# Side-chain changes in a nanobody against ribosomal protein bS20

The target was bacterial small ribosomal subunit protein bS20: MPNIKSAIKRVQITRKRTLRNASLKSMLRTSIKKFHVTLQSGNLEAAERQLREAIRRIDKSVTKGILHRNAAARKKSRLTRKFQAAVKEQQTQQTA

The starting nanobody, numbered sequentially along its chain, was: EVQLVESGGGLVQAGGSLRLSCVASGITLGDGYQAWYRQPPGNERDWVATIILGFPDYADSVKGRFTVSRDNAKNTLYLQMNSLEPEDTATYYCWDLSHKIWGQGTLVTVSS

This is the structural model for those sequences.
Amino acid sequence: MPNIKSAIKRVQITRKRTLRNASLKSMLRTSIKKFHVTLQSGNLEAAERQLREAIRRIDKSVTKGILHRNAAARKKSRLTRKFQAAVKEQQTQQTA
Amino acid sequence: EVQLVESGGGLVQAGGSLRLSCVASGITLGDGYQAWYRQPPGNERDWVATIILGFPDYADSVKGRFTVSRDNAKNTLYLQMNSLEPEDTATYYCWDLSHKIWGQGTLVTVSS
């Protein structure tokens, strides 16, 4: 019966990994939402901090096998370009 | 006191390369948002490249030819520009979000 103990261990590891991955995906979605909300409010300094947090979570998702490197790069580029557009809009409005 | 100083601009023939430097004084660049912009003669200032937390991004017109990097030990932002084209002619500025400060600019002229 040694194969039964190995199968039970594999099921327990798979369940733990599945729960962790779902939690990581949820935290990533939350961090991206916070970034967008803060960016819409015009607080670029806070939005920059939240962009950094979202980038960290995207990179962690690659390490954990949740995102492919290419998908992560596209996601980071989309967020960063949205931030750059907001920075450009603020600079245009300031005339200085 | 607090300033960004660009250097490395000049006259170069098409196909050539230049490396721009932006040295920060009185502030620390850190992992923050810094960018390169350029202003072609008679035109608006356009975004070129961004770096934040070691993640670089580029305008489509320069992707594959330009590389942004940061050396925190030297508190310096770099822009390596390869395969230069006459359309790259502009004054290049570095910018730091946290302190909302621009450099003075460095002129790059690319002749055909």
């Amino acid at each position: 019966m040694p194969n039964i103990k190995s199968a039970i261990k594999r099921v327990q590891i798979t369940r733990k990994r599945t729960l962790r991955n779902a939690s990581l995906k949820s935290m990533l979605r939350t961090s991206i939402k916070k970034f967008h909300v803060t960016l819409q409010s015009g607080n670029l300094e806070a939005a920059e901090r939240q962009l950094r947090e979202a980038i960290r979570r995207i990179d962690k998702s690659v390490t954990k096998g949740i995102l492919h490197r290419n998908a992560a790069a596209r996601k980071k580029s989309r967020l960063t370009r949205k931030f750059q557009a907001a920075v450009k809009e603020q600079q245009t409005q300031q005339t200085a | 006191e607090v300033q960004l100083v660009e250097s490395g601009g000049g006259l170069v023939q098409a196909g050539g390369s230049l490396r721009l430097s932006c040295v920060a004084s009185g502030i620390t660049l850190g992992d923050g948002y810094q960018a390169w912009y350029r202003q072609p003669p008679g035109n608006e200032r356009d975004w070129v490249a961004t770096i934040i937390l070691g993640f670089p991004d580029y305008a489509d017109s320069v992707k594959g030819r330009f590389t942004v990097s940061r050396d925190n030990a030297k508190n310096t932002l770099y822009l390596q520009m390869n395969s230069l084209e006459p359309e790259d002619t502009a004054t290049y500025y570095c910018w730091d979000l946290s302190h909302k400060i621009w450099g003075q600019g460095t002129l790059v002229t690319v002749s055909s």

All structures and effects on binding were computed, and none was tested experimentally.

## CDR1 and the surface around target Glu48

As a variant of the starting design, our first reference, Y33V/L97D was predicted to bind far more weakly. Binder Tyr33 (CDR1) and Leu97 (CDR3) had both rested against target Glu48 and Phe83, with Tyr33 also hydrogen-bonding to Glu48 and Gln84. The variant could not be placed reliably. Losing a ring or putting an acid near Glu48 could each have been responsible.

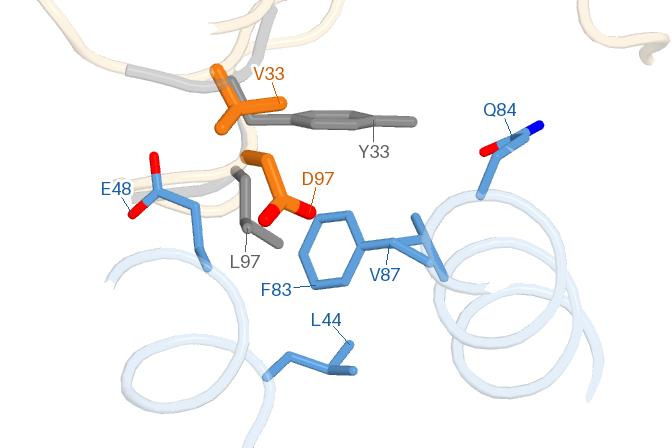
Y33V/L97D overlaid on the earlier pose near target Glu48, Phe83 and Gln84, with old side chains gray, new ones orange and target residues blue. The close-ups each come from a single predicted structure, whose polar contacts are dashed; the text counts only contacts that most of the models share.

With Q34N, predicted binding came out about equal to the reference. Neither amide at this CDR1 position touched the target consistently, and a new contact between binder Leu53 and target Arg56 brought no evident benefit.

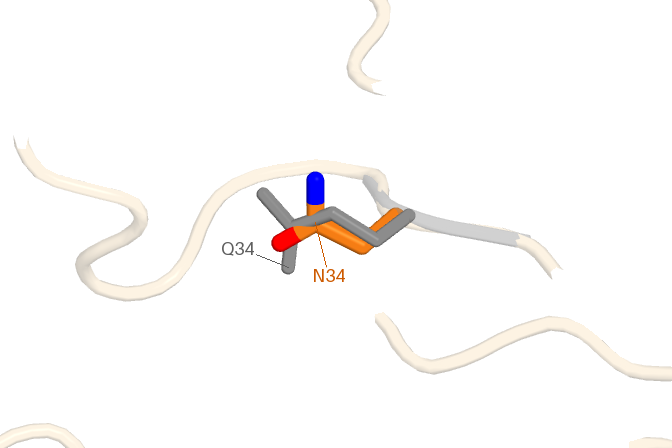
Q34N, with no target residue near enough to draw.

My read on D31G was probably no real difference in computed affinity. Binder Asp31 in CDR1 only grazed target Arg52, as did glycine, so the acid apparently contributed little.

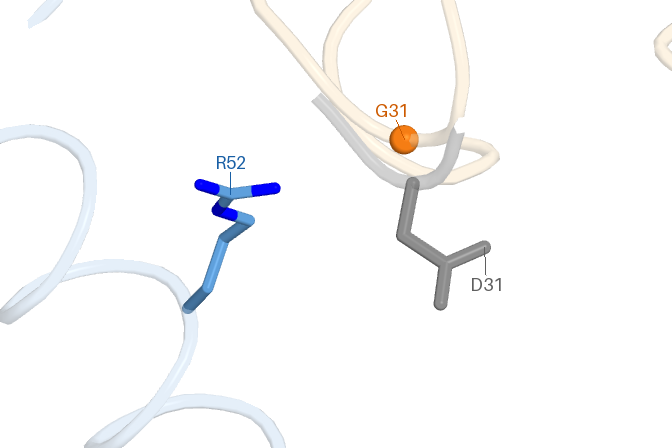
D31G beside target Arg52.

## The CDR2 and CDR3 contacts

Swapped into the reference, I52R severely impaired predicted binding. Binder Ile52 in CDR2 had nestled against target Leu51 and Arg52, and the variant found no dependable fit. A long cation probably suited neither the greasy leucine nor the neighboring positive charge.

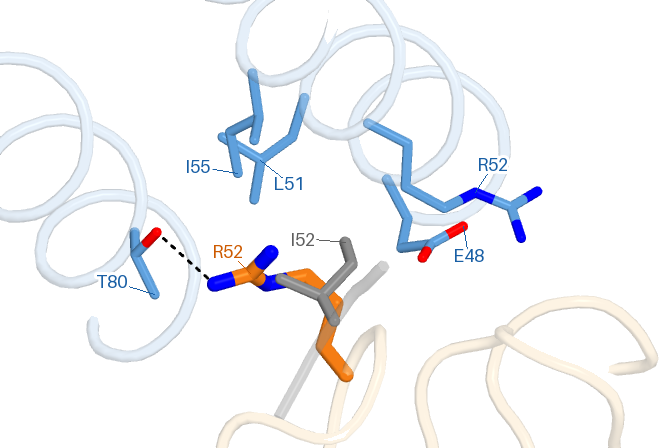
I52R among target Glu48, Leu51, Arg52 and Ile55.

The L97I variant was a far weaker binder in the predictions. Binder Leu97's contacts with target Glu48 and Phe83 gave way to an uncertain pose. Isoleucine is just as hydrophobic but branches closer to the backbone, suggesting that shape mattered here.

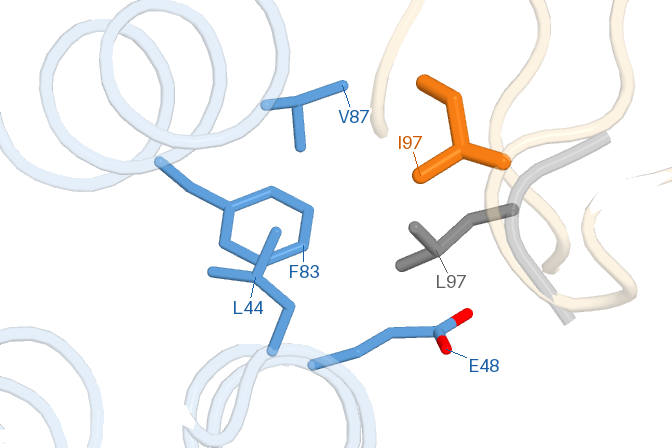
L97I near target Leu44, Glu48, Phe83 and Val87.

With G54S/K100R, predicted binding came out stronger, and this design became the reference. In CDR3, binder Lys100 had lacked a stable partner, whereas Arg100 formed a salt bridge with target Glu45 and a hydrogen bond with Gln90. Binder position 54 in CDR2 made no lasting contact before or after, while Leu53 gained one with target Arg56. Arginine's broad, hydrogen-bonding tip offered a plausible explanation, but neither change was tried alone.

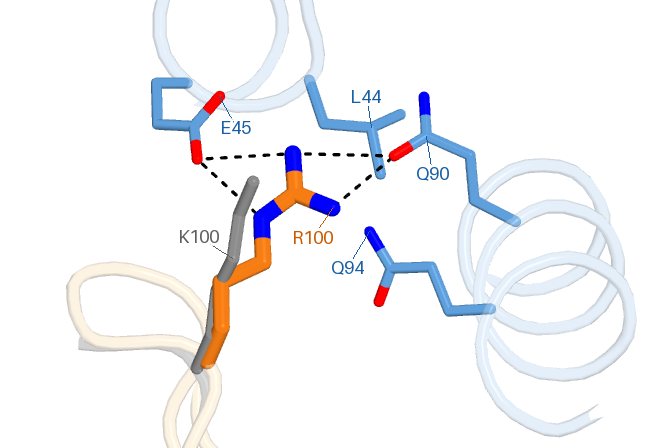
K100R near target Leu44, Glu45, Gln90 and Gln94.

I read F55G as a probable loss in predicted affinity. The ring of binder Phe55 in CDR2 had lain against target Lys76 and Ser77, which glycine could not reach. The salt bridge from binder Asp57 to target Arg81 also disappeared, as did the hydrogen bond from binder Tyr37 to target Gln91, so the ring may have helped seat the nanobody.

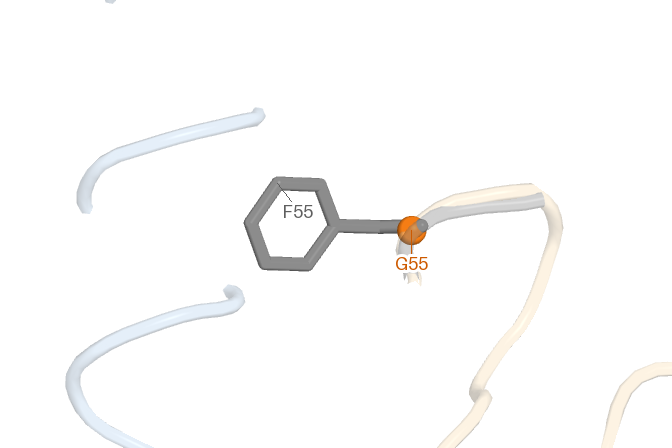
F55G, with the old binder overlaid on the new pose and no target residue near enough to draw.

Introduced into the reference, D31Y left predicted binding essentially unaltered. Tyrosine merely brushed target Arg52, like aspartate and glycine before it. Position 31 appeared too peripheral for size or charge to matter.

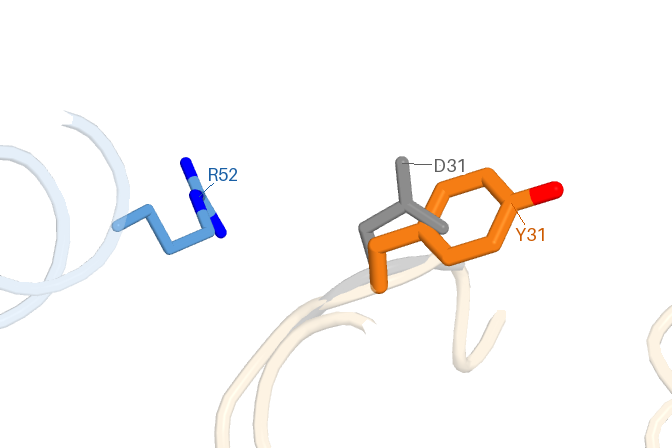
D31Y beside target Arg52.

As a variant of the reference, W95E was expected to bind far more weakly. Binder Trp95 in CDR3 had covered target Val87 and Gln91, and with glutamate the complex could not be modeled convincingly. A small charged group was presumably a poor substitute for a broad ring against valine.

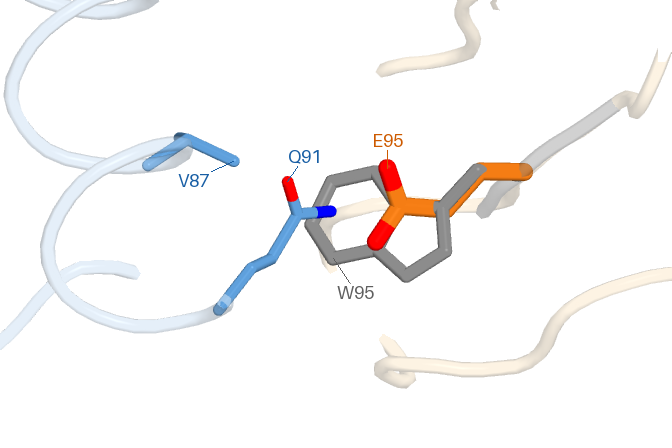
W95E overlaid on the earlier pose near target Val87 and Gln91.

With R100Y, computed binding came out weaker than for the reference. Tyrosine only skimmed target Leu44, Glu45 and Gln90, giving up arginine's salt bridge and hydrogen bond. Binder Tyr37 also lost its bond to target Gln91. The site seemed to reward arginine's charge and reach more than bulk.

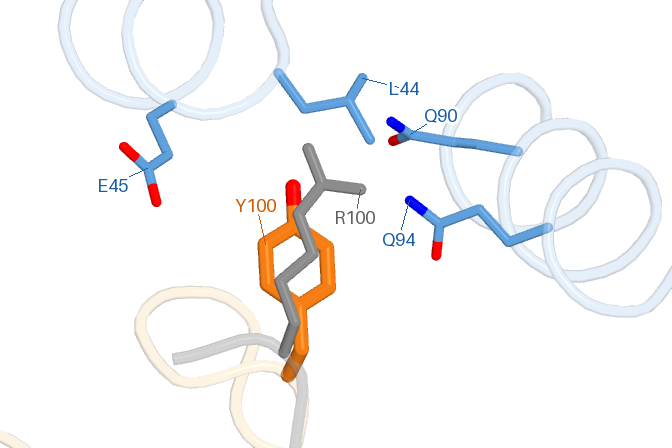
R100Y near target Leu44, Glu45, Gln90 and Gln94.

My read on D57W/R100V was probably a large loss in modeled affinity. Binder Asp57 in CDR2 had bonded to target Ser77 and Arg81, and Arg100 to Glu45 and Gln90. Neither replacement could form a salt bridge, and no trustworthy pose emerged. The two contributions could not be separated.

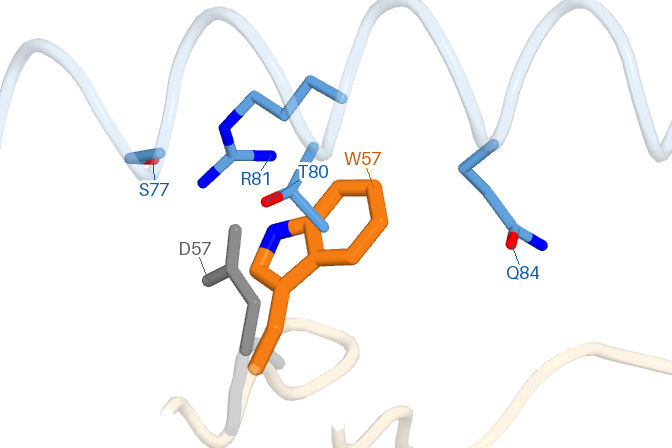
D57W near target Ser77, Thr80, Arg81 and Gln84.

## CDR1 positions 33 and 34

Swapped into the reference, Y33H impaired predicted binding. Histidine kept the contacts with target Glu48 and Phe83, but the backbone hydrogen bond to Glu48 was lost, along with binder Arg100's bond to target Gln90. The smaller, more polar ring may have seated the binder less well.

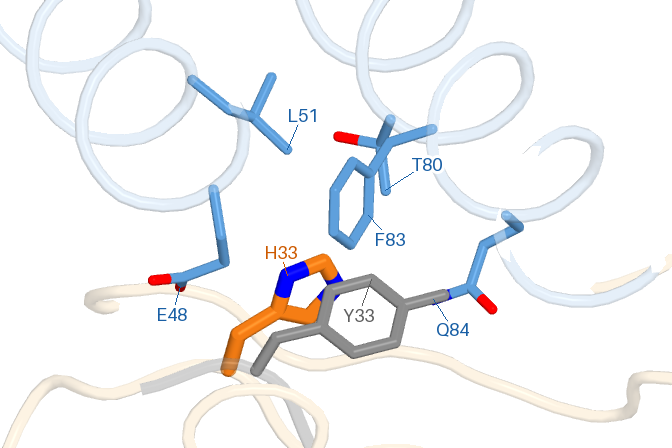
Y33H near target Glu48, Leu51, Phe83 and Gln84.

The Y33R/A59G variant was predicted to be a far weaker binder. Binder Tyr33 had engaged target Glu48 and Phe83, while Ala59 in CDR2 had only grazed Arg81. The new binding arrangement was unresolved. Losing the ring seemed the likelier cause, despite arginine's potential to pair with Glu48, but glycine could also have loosened CDR2.

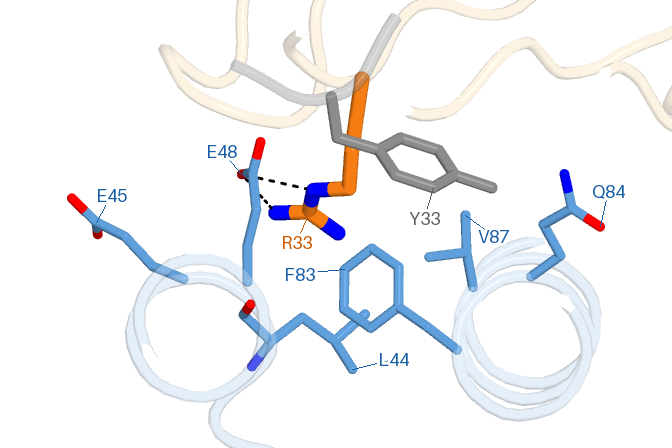
Y33R near target Glu45, Glu48, Phe83 and Gln84.

With Q34T, expected binding came out about level with the reference. Threonine, like glutamine, made no regular contact with the target. The hydrogen bond from binder Tyr37 to target Gln91 disappeared at no apparent cost, suggesting that it was dispensable.

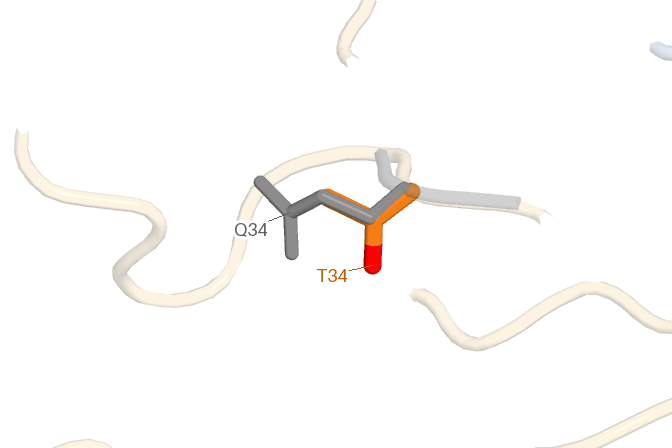
Q34T, with no target residue near enough to draw.

## The loops along the target's helices

I read L53A as a probable gain in predicted affinity, and it became the reference. Binder Leu53 in CDR2 had pressed against target Arg52, Ile55 and Arg56, whereas alanine touched Arg52 and Ile55 only lightly. Elsewhere, binder Tyr33 gained contact with target Val87. The local contacts did not explain the gain, though a smaller side chain may have let the loop settle.

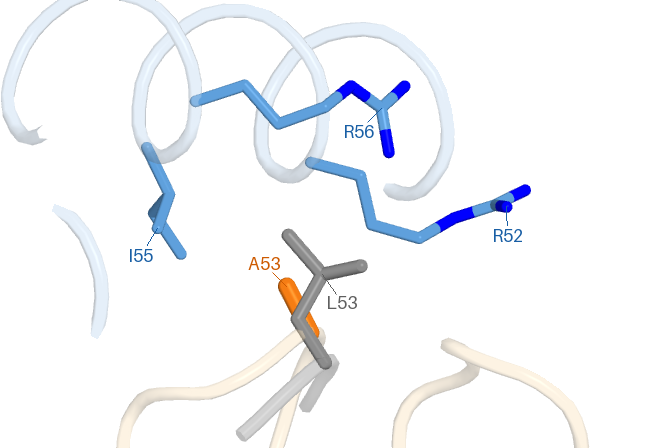
L53A beside target Arg52, Ile55 and Arg56.

Swapped into that reference, L97F boosted predicted binding and was carried forward. Phenylalanine retained leucine's contacts with target Leu44, Glu48 and Phe83 and extended to Glu45 and Val87. Binder Tyr33 exchanged target Val87 for Gln84, and binder Arg100 came to lie against target Gln94. The flat ring probably filled this largely hydrophobic patch better, without isoleucine's early branch.

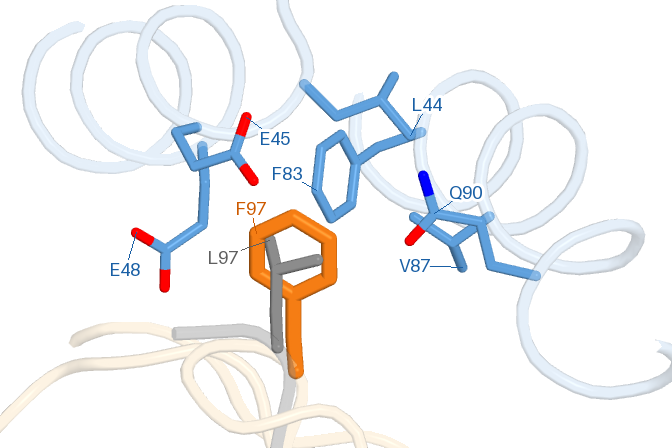
L97F among target Leu44, Glu45, Glu48, Phe83 and Val87.

As a variant of this newer reference, Q34N was predicted to bind about equally well. Position 34 again stayed clear of the target. Binder Ser54 lost a hydrogen bond to target Asp59, and binder Arg100 its close contact with target Gln94, without a noticeable penalty.

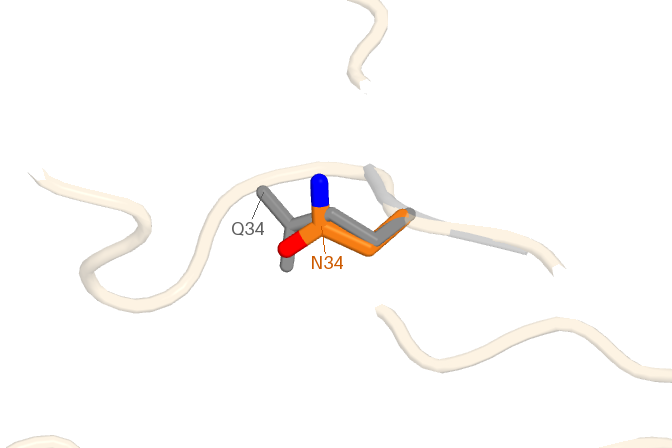
Q34N, with no target residue near enough to draw.

With W95T, predicted binding came out far weaker than for the reference. Binder Trp95 had covered target Val87 and Gln91 and hydrogen-bonded to Gln94, while threonine held no consistent contact. Binder Tyr37, Phe97 and Arg100 lost contacts with target Gln91, Glu45 and Gln94, respectively. Together with W95E, this suggested that the large ring supported the surrounding interface.

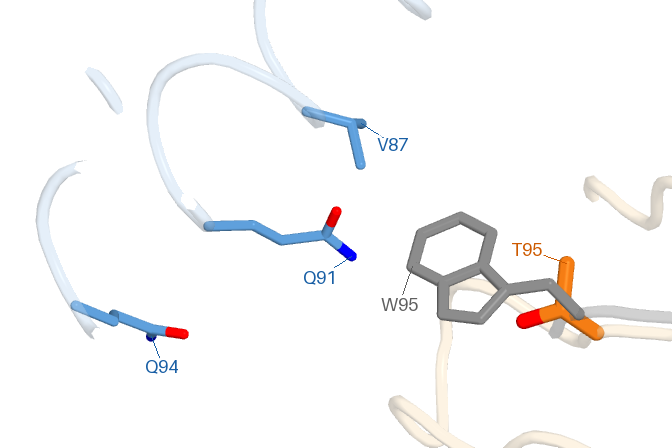
W95T near target Val87, Gln91 and Gln94.

## What bS20 asked of a binder

The best design carried L53A/G54S/L97F/K100R and was predicted to bind far more strongly than the start, with a confidently modeled interface.

Its sequence was: EVQLVESGGGLVQAGGSLRLSCVASGITLGDGYQAWYRQPPGNERDWVATIIASFPDYADSVKGRFTVSRDNAKNTLYLQMNSLEPEDTATYYCWDFSHRIWGQGTLVTVSS

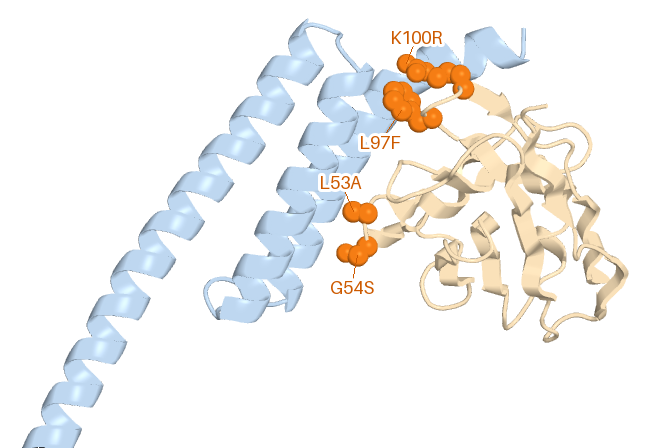
The final complex, with the target pale blue, the binder pale orange and side chains that differ from the start as orange spheres.

The predictions favored a core of aromatic binder residues: Tyr33 against target Glu48, Phe83 and Gln84; Trp95 over Val87 and Gln91; and Phe97 across Leu44, Phe83 and Val87. In CDR2, they favored hydrophobic Ile52 against target Leu51, a ring at binder position 55 along target Lys76 and Ser77, and a small side chain at binder position 53.

Complementary charges flanked this core, with binder Arg100 paired to target Glu45 and binder Asp57 to target Arg81, although Asp57 was never changed alone. Binder positions 31 and 34 tolerated every replacement tried.

The predictions argued against shrinking the rings at binder positions 33, 55 and 95, placing charge at 52 or 95, using isoleucine at 97, and trading Arg100 for an uncharged ring.